# Tuning a helical minibinder against EPAC-1

The target is Rap guanine nucleotide exchange factor 1 (EPAC-1) from *Caenorhabditis elegans*, possibly just one domain of it. The site is a mostly helical surface where leucines lie among acidic side chains, with loops alongside.

Target sequence: CGYSVMAGKAEKILEYVLETRIDALGDDISELDVFVEDFILTHDAFMPDNTVCNFLKSYYFRTPYRATRDSITDSCTEEVRCKRRVVQFVYVWCSLLRVNFFLNPVTNSFVEELFCHVIDDRKRLGGMEDILTRIGSIR

Starting 100-residue minibinder: DPFKLLRKARQYLSEGQHDRALDVLEKALSIDPDDPYVWYLMGWVYRKMGDLEKAAEHFERAVELAPDDELYLKFLARVYEELGRKEEAEKLYERARELE

Folding the sequences together gives this model.
């Protein structure tokens, strides 16, 4: 049985997707699991597109600083990781919806906004080249 | 092969090819007419087409087949809300909360 996101839990499921399922994907998304696919197909019943985009933007700009065993440099690496997760999720979202993703002004506008943020962040953060390539391939 | 049919149906649904998704799901029903997931996917196709009455009918069948699945209850409740059937929707949301 494919799982779908329920009301009141949608943000937690999206966060789970970003942190576990999206990291496991490489460049090949042909073997996407049903969990991510069902979320993308069904979220609009409980979490409209603009709400998903707002959460993704919030997640994109996270600067998780947490003392593990390493220093502040790990914080910068984690910042780029959050950005990579968001761009990869949007890539999957676009790949599944194809033309309908771009016909939707909310998601289409979000891709343009995200692209601008990636370009700006590339000026101050190392490790953004793969992210820029990925968001550019969406446009 | 019911797995391949369901994968194809989800792909058609994500691409907005609603008629093709329904054709494939009808084939899946001919293999197993009591699979609540197939009824649930058909409900989603009709909801995406804007046919909320048919969406409700198919979600109702999924709930009949899996009456303790809170996912199906919540989707049916959501469609009832969209139809303006608020009392029926609230009853289903209450059932779903009892199962959480």
């Amino acid at each position: 049985c494919g799982y779908s996101v329920m009301a009141g839990k949608a943000e937690k499921i999206l966060e789970y997707v970003l942190e576990t399922r999206i990291d496991a994907l490489g460049d090949d998304i042909s073997e996407l699991d049903v969990f991510v696919e069902d979320f993308i197909l069904t979220h609009d019943a409980f979490m409209p597109d603009n709400t998903v985009c707002n959460f993704l933007k919030s997640y994109y700009f996270r600067t998780p600083y947490r003392a593990t065993r390493d220093s502040i440099t790990d914080s910068c690496t984690e910042e780029v990781r959050c950005k990579r997760r968001v761009v990869q999720f949007v890539y999957v979202w676009c790949s599944l919806l194809r033309v309908n993703f771009f016909l939707n002004p909310v998601t289409n506008s979000f891709v343009e906004e995200l692209f601008c943020h990636v370009i700006d962040d590339r000026k101050r953060l190392g490790g953004m080249e793969d992210i820029l390539t990925r968001i550019g391939s969406i446009r | 092969d019911p797995f391949k049919l369901l994968r194809k149906a989800r792909q058609y649904l994500s691409e907005g090819q609603h008629d093709r998704a329904l054709d494939v799901l009808e084939k899946a029903l001919s293999i197993d007419p009591d699979d609540p997931y197939v009824w649930y996917l058909m409900g989603w196709v009709y909801r995406k087409m804007g046919d909320l009455e048919k969406a409700a009918e198919h979600f109702e069948r999924a709930v009949e087949l899996a009456p303790d699945d809170e996912l199906y209850l919540k989707f049916l409740a959501r469609v009832y809300e969209e139809l303006g059937r608020k009392e029926e929707a609230e009853k289903l949301y209450e059932r779903a909360r009892e199962l959480e």

All structures here are computer models, and every effect on binding is predicted from them, not measured. Mutations always refer to the binder, and the starting design is the first lead.

## Trial 1: p.Leu41Trp

Binder Leu41, in helix 3, has no assignable partners because the starting design cannot be placed reliably on the target. With tryptophan, the design is a far better predicted binder and becomes the current lead. The indole rests against target Leu41 and Leu97, probably supplying the broad hydrophobic surface needed to settle the complex.

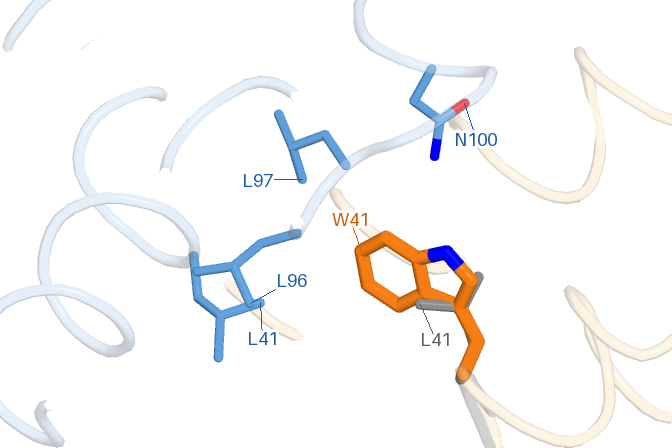
The p.Leu41Trp site, with the earlier binder superimposed on the new pose, shows the old side chain in gray, the new in orange, and target Leu41, Leu96, Leu97 and Asn100 in blue. Dashes in these pictures mark polar contacts in a single prediction; a bond that most other predictions lack is treated as absent in the text.

## Trial 2: p.Trp41Phe + p.Phe75Trp

Binder Trp41 lies on target Leu41 and Leu97, while Phe75, in helix 5, meets target Leu32, Glu37 and Leu96. Swapping the rings gives a poorer predicted binder, so the lead stands. No dependable pose remains. Tryptophan may be too bulky at position 75, but the two effects cannot be separated.

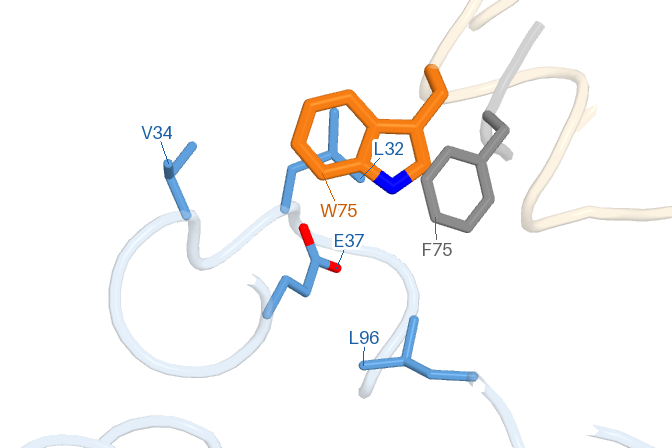
The p.Phe75Trp mutation is shown with target Leu32, Val34, Glu37 and Leu96.

## Trial 3: p.Trp41Phe + p.Trp44Tyr + p.Glu100Lys

Both helix 3 tryptophans touch target Leu41, with Trp41 also reaching target Leu97 and Trp44 target Leu96. The binder's terminal Glu100 sits near the like charge of target Asp28. This combination is a far better predicted binder and takes the lead.

Phe41 and Tyr44 both cover target Leu41, Tyr44 hydrogen-bonds to target Asp38, and Lys100 has no lasting partner. Binder Arg10 and Tyr37 shift their hydrogen bonds to the backbones of target Leu41 and Leu96, respectively. Better seating and relief of repulsion could both contribute.

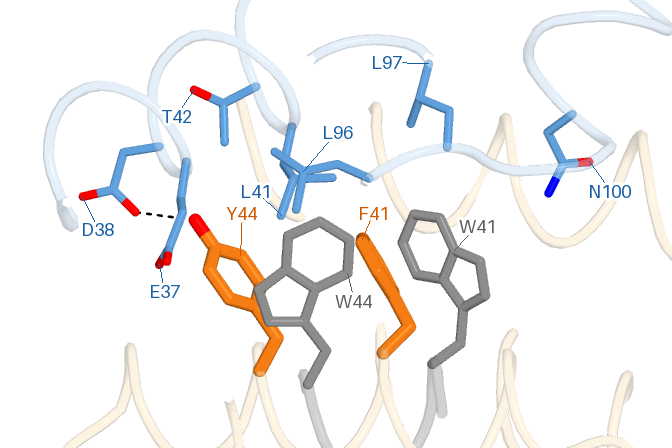
Here p.Trp44Tyr and p.Trp41Phe appear with target residues including Asp38, Leu41, Leu96 and Leu97.

## Trial 4: p.Phe3Tyr

Phe3, in binder helix 1, leans on target Asn100 and Leu103. The variant is about as good a predicted binder as the current lead and is not kept. Tyrosine also reaches target Asn104, but binder Arg10 loses its bond to the target Leu41 backbone, so gains and losses may cancel.

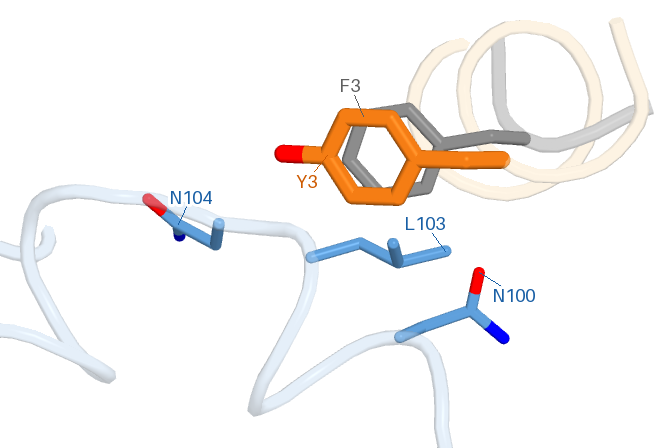
Target Asn100, Leu103 and Asn104 are drawn around p.Phe3Tyr.

## Trial 5: p.Gln11Arg + p.Tyr44Trp + p.Lys100Glu

Binder Gln11, in helix 1, and Lys100 lack stable partners, whereas Tyr44 engages target Asp38 and Leu41. The result is a far poorer predicted binder and is discarded. The complex no longer settles convincingly, leaving no contacts to show which mutation is responsible.

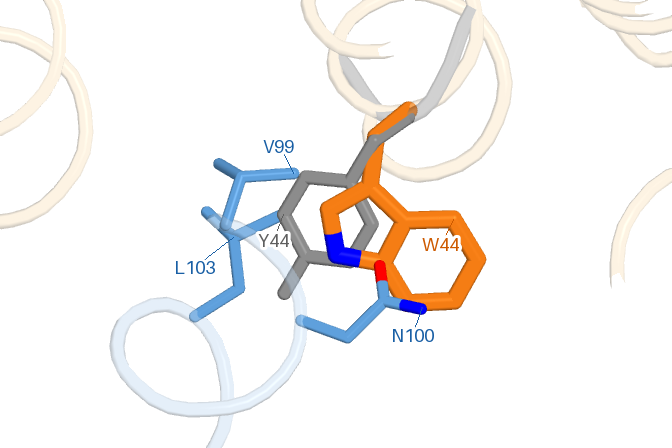
With the earlier binder superimposed on the new pose, p.Tyr44Trp is shown with target Val99, Asn100 and Leu103.

## Trial 6: p.Tyr44Trp + p.Lys74Arg + p.Lys100Glu

The same changes at 44 and 100 now accompany one at Lys74, which touches target Ser30 from helix 5. A poorer predicted binder results, and the lead is unchanged. Arg74 keeps that contact, while Trp44 spreads over target Glu37, Asp38 and Leu41, hydrogen-bonding to Glu37 instead of Asp38. That exchange, or returning an acid to a binder facing an acidic site, may be the cost.

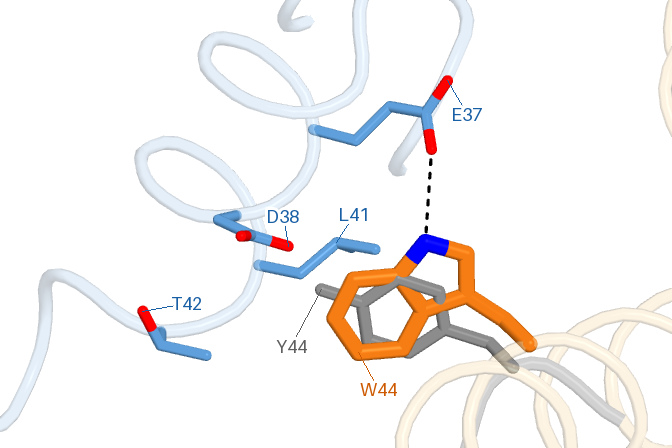
Target Glu37, Asp38, Leu41 and Thr42 frame p.Tyr44Trp.

## Trial 7: p.Tyr44Phe + p.Lys100Glu

Binder Tyr44, which hydrogen-bonds to target Asp38, loses its hydroxyl, and the unpartnered Lys100 reverses charge. This pair makes a far poorer predicted binder and is dropped. Phe44 contacts target Glu37, Asp38 and Leu41 but offers the carboxylates no hydrogen bond. A donor probably matters here, although Glu100 may share the blame.

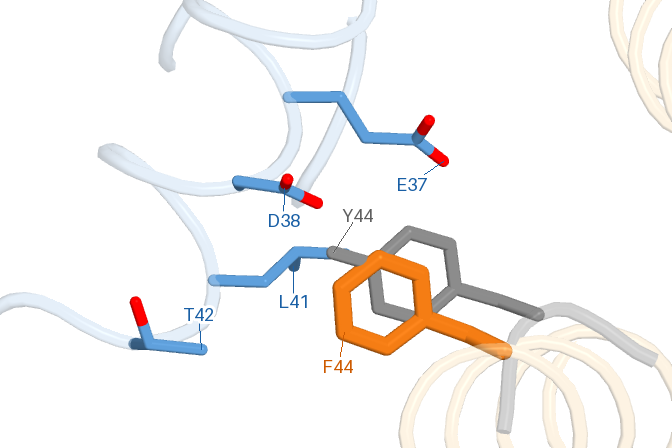
The p.Tyr44Phe mutation is drawn beside target Glu37, Asp38, Leu41 and Thr42.

## Trial 8: p.Ser14Gly

Ser14, in binder helix 1, sits against target Thr42. Removing its side chain yields a better predicted binder, now the current lead. Gly14 only grazes target Thr42 and Ala45, and binder Arg10 trades backbone bonds to target Ile40 and Leu41 for packing against the latter. Glycine usually destabilizes helices, so the gain may reflect a tight approach, though the contacts do not clearly explain it.

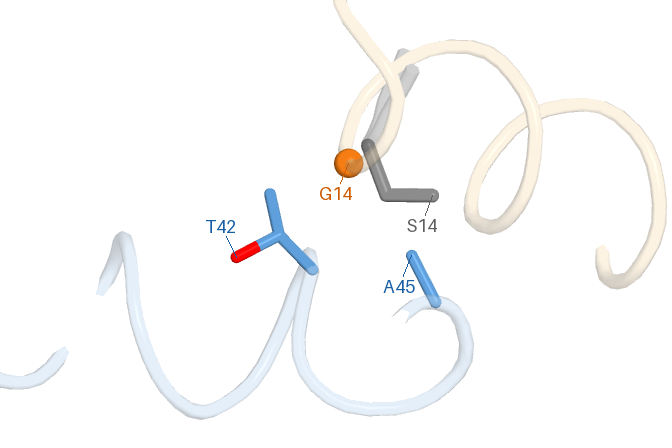
Target Thr42 and Ala45 appear alongside p.Ser14Gly.

## Trial 9: p.Arg7Thr + p.Gln11Met + p.Lys100Arg

From helix 1, Arg7 brushes target Asp44, Asp49 and Asn104, and Gln11 skims target Asp44 and Ala45. In this lead, binder Lys100 forms a salt bridge with target Asp28. The triple mutant is a comparable predicted binder and is not adopted. Thr7 only grazes target Asp44, Met11 lies on target Asp44 and Ala45, and Arg100 keeps the bridge while bonding to target Ser30. The extra contacts bring no evident net benefit.

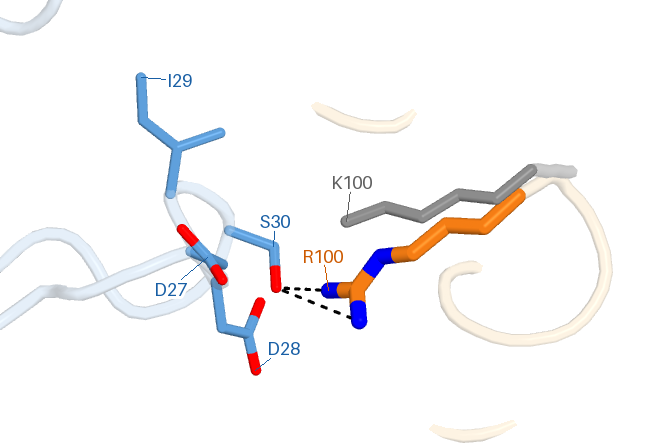
The p.Lys100Arg mutation is shown with target Asp27, Asp28, Ile29 and Ser30.

## Trial 10: p.Gly14Ser + p.Tyr40Trp + p.Tyr44Trp + p.Lys100Glu

Tyr40, in helix 3, lightly touches target Leu41 and Leu96. The other mutations restore starting residues in place of Gly14, near target Thr42, and Tyr44 and Lys100, which bond to target Asp38 and Asp28, respectively. Together they give a slightly better predicted binder, which becomes the current lead.

Trp40's contacts remain slight, Ser14 meets target Thr42, and Trp44 hydrogen-bonds to target Glu37. Binder Glu100 and Lys74 bond to target Ser30, though Glu100 again faces target Asp28. Since Trp44 and Glu100 featured in earlier losses, Trp40 may help accommodate them, but its role is not isolated.

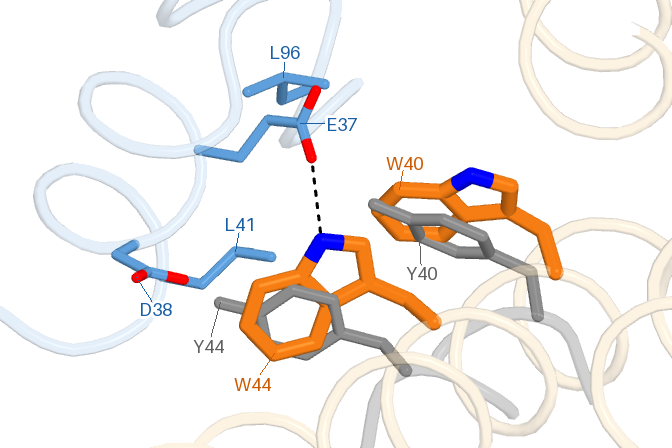
Both p.Tyr44Trp and p.Tyr40Trp appear with target Glu37, Asp38, Leu41 and Leu96.

## Trial 11: p.Gln11Lys + p.Trp40Tyr

Binder Gln11 has no consistent partner, and Trp40 skirts target Leu41 and Leu96. This variant is probably a poorer predicted binder, so the lead holds. Lys11 brushes target Asp44 and Tyr40 bonds to the target Leu96 backbone. Binder Trp44, however, loses its bond to target Glu37, which may outweigh those additions.

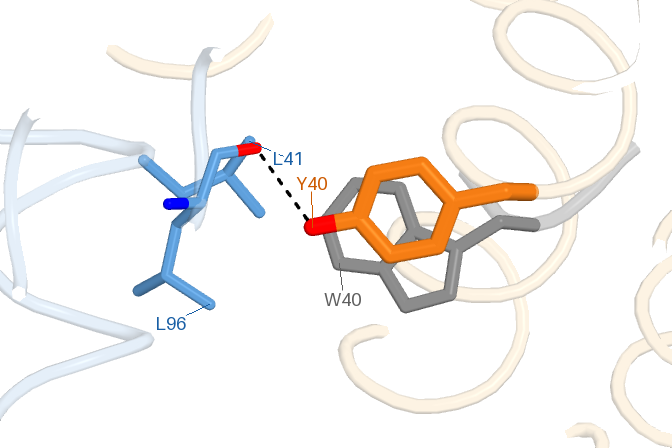
Target Leu41 and Leu96 are shown beside p.Trp40Tyr.

## Trial 12: p.Trp40Tyr + p.Phe75Met

The lightly engaged Trp40 changes along with Phe75, whose ring spans target Leu32, Glu37 and Leu96. The design is a far poorer predicted binder and is set aside. Tyr40 makes only glancing contacts, and Met75 retains just target Leu32. Losing the ring's coverage is a plausible cause, though neither mutation is tested alone.

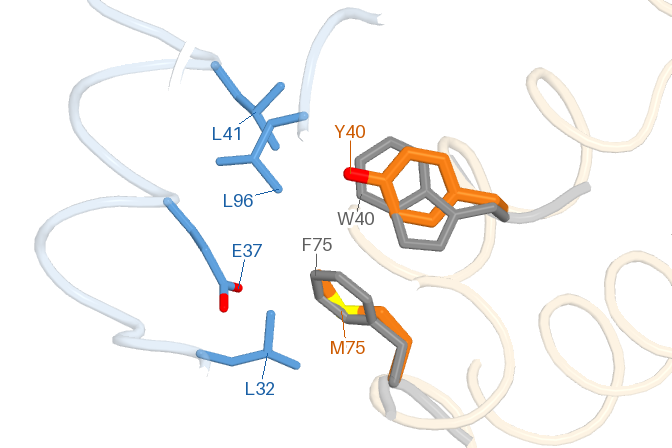
Here p.Phe75Met and p.Trp40Tyr are drawn with target Leu32, Glu37, Leu41 and Leu96.

## Trial 13: p.Trp40Tyr + p.Glu70Ser

Trp40, at the edge of target Leu41 and Leu96, changes with helix 5's Glu70, which just reaches target Ser30. The outcome is a poorer predicted binder, and the lead stays. Ser70 finds no stable partner, while Tyr40 bonds to the target Leu96 backbone. The recurring pattern suggests that this background prefers Trp40, for reasons the contacts leave unclear.

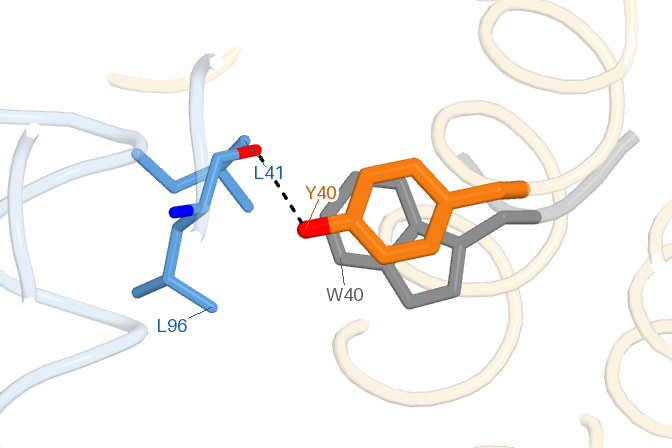
The p.Trp40Tyr mutation appears with target Leu41 and Leu96.

## Trial 14: p.Ser14Thr

Binder Ser14, resting on target Thr42, gains a methyl group. Threonine makes a poorer predicted binder and is not retained, despite touching both target Thr42 and Ala45. Taken with the glycine result, this suggests there is little room here.

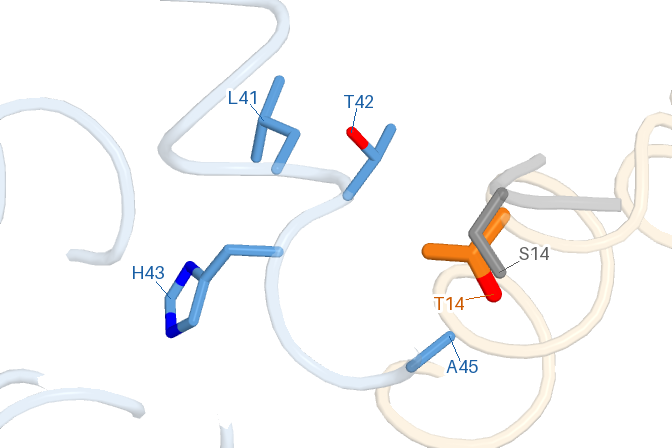
Target Leu41, Thr42, His43 and Ala45 are drawn around p.Ser14Thr.

## What this target wants

The best design comes from trial 10. It is a far better predicted binder than the start and has a confidently modelled interface, yet differs only by p.Tyr40Trp + p.Leu41Phe.

Final sequence: DPFKLLRKARQYLSEGQHDRALDVLEKALSIDPDDPYVWWFMGWVYRKMGDLEKAAEHFERAVELAPDDELYLKFLARVYEELGRKEEAEKLYERARELE

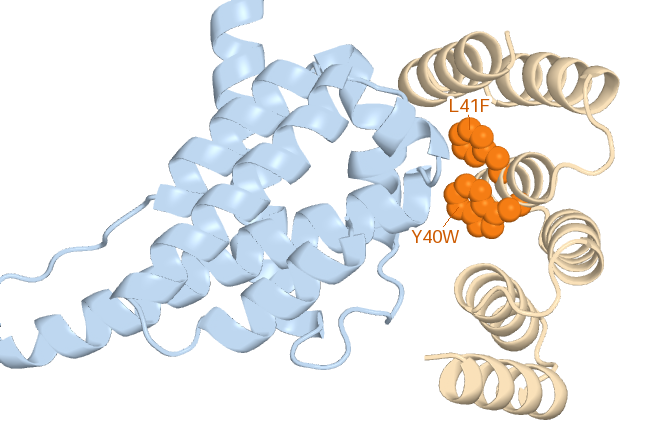
The final complex shows the target in pale blue and the binder in pale orange, with side chains that differ from the start as orange spheres.

The predictions favor aromatic side chains over the target's leucines: binder Phe41 on target Leu41, Phe75 across target Leu32 and Leu96, and Tyr37 on target Leu96 and Leu97. Binder position 44 appears to need a ring with a hydrogen-bond donor for the neighboring acids, either tyrosine or tryptophan, the latter faring best alongside Trp40. Position 14 favors a small residue, and position 3 accepts phenylalanine or tyrosine.

Around this core, binder Arg10 bonds to the target backbone. Binder Arg7 forms salt bridges with target Asp44 and Asp49, Lys48 with target Asp38, Arg78 with target Glu37, and Asp69 with target Arg98, though none of these is tested individually.

The predictions discourage threonine at 14 and, on evidence from combined mutations, phenylalanine at 44 and tryptophan or methionine at 75. Adding contacts at the rim does not by itself improve predicted binding.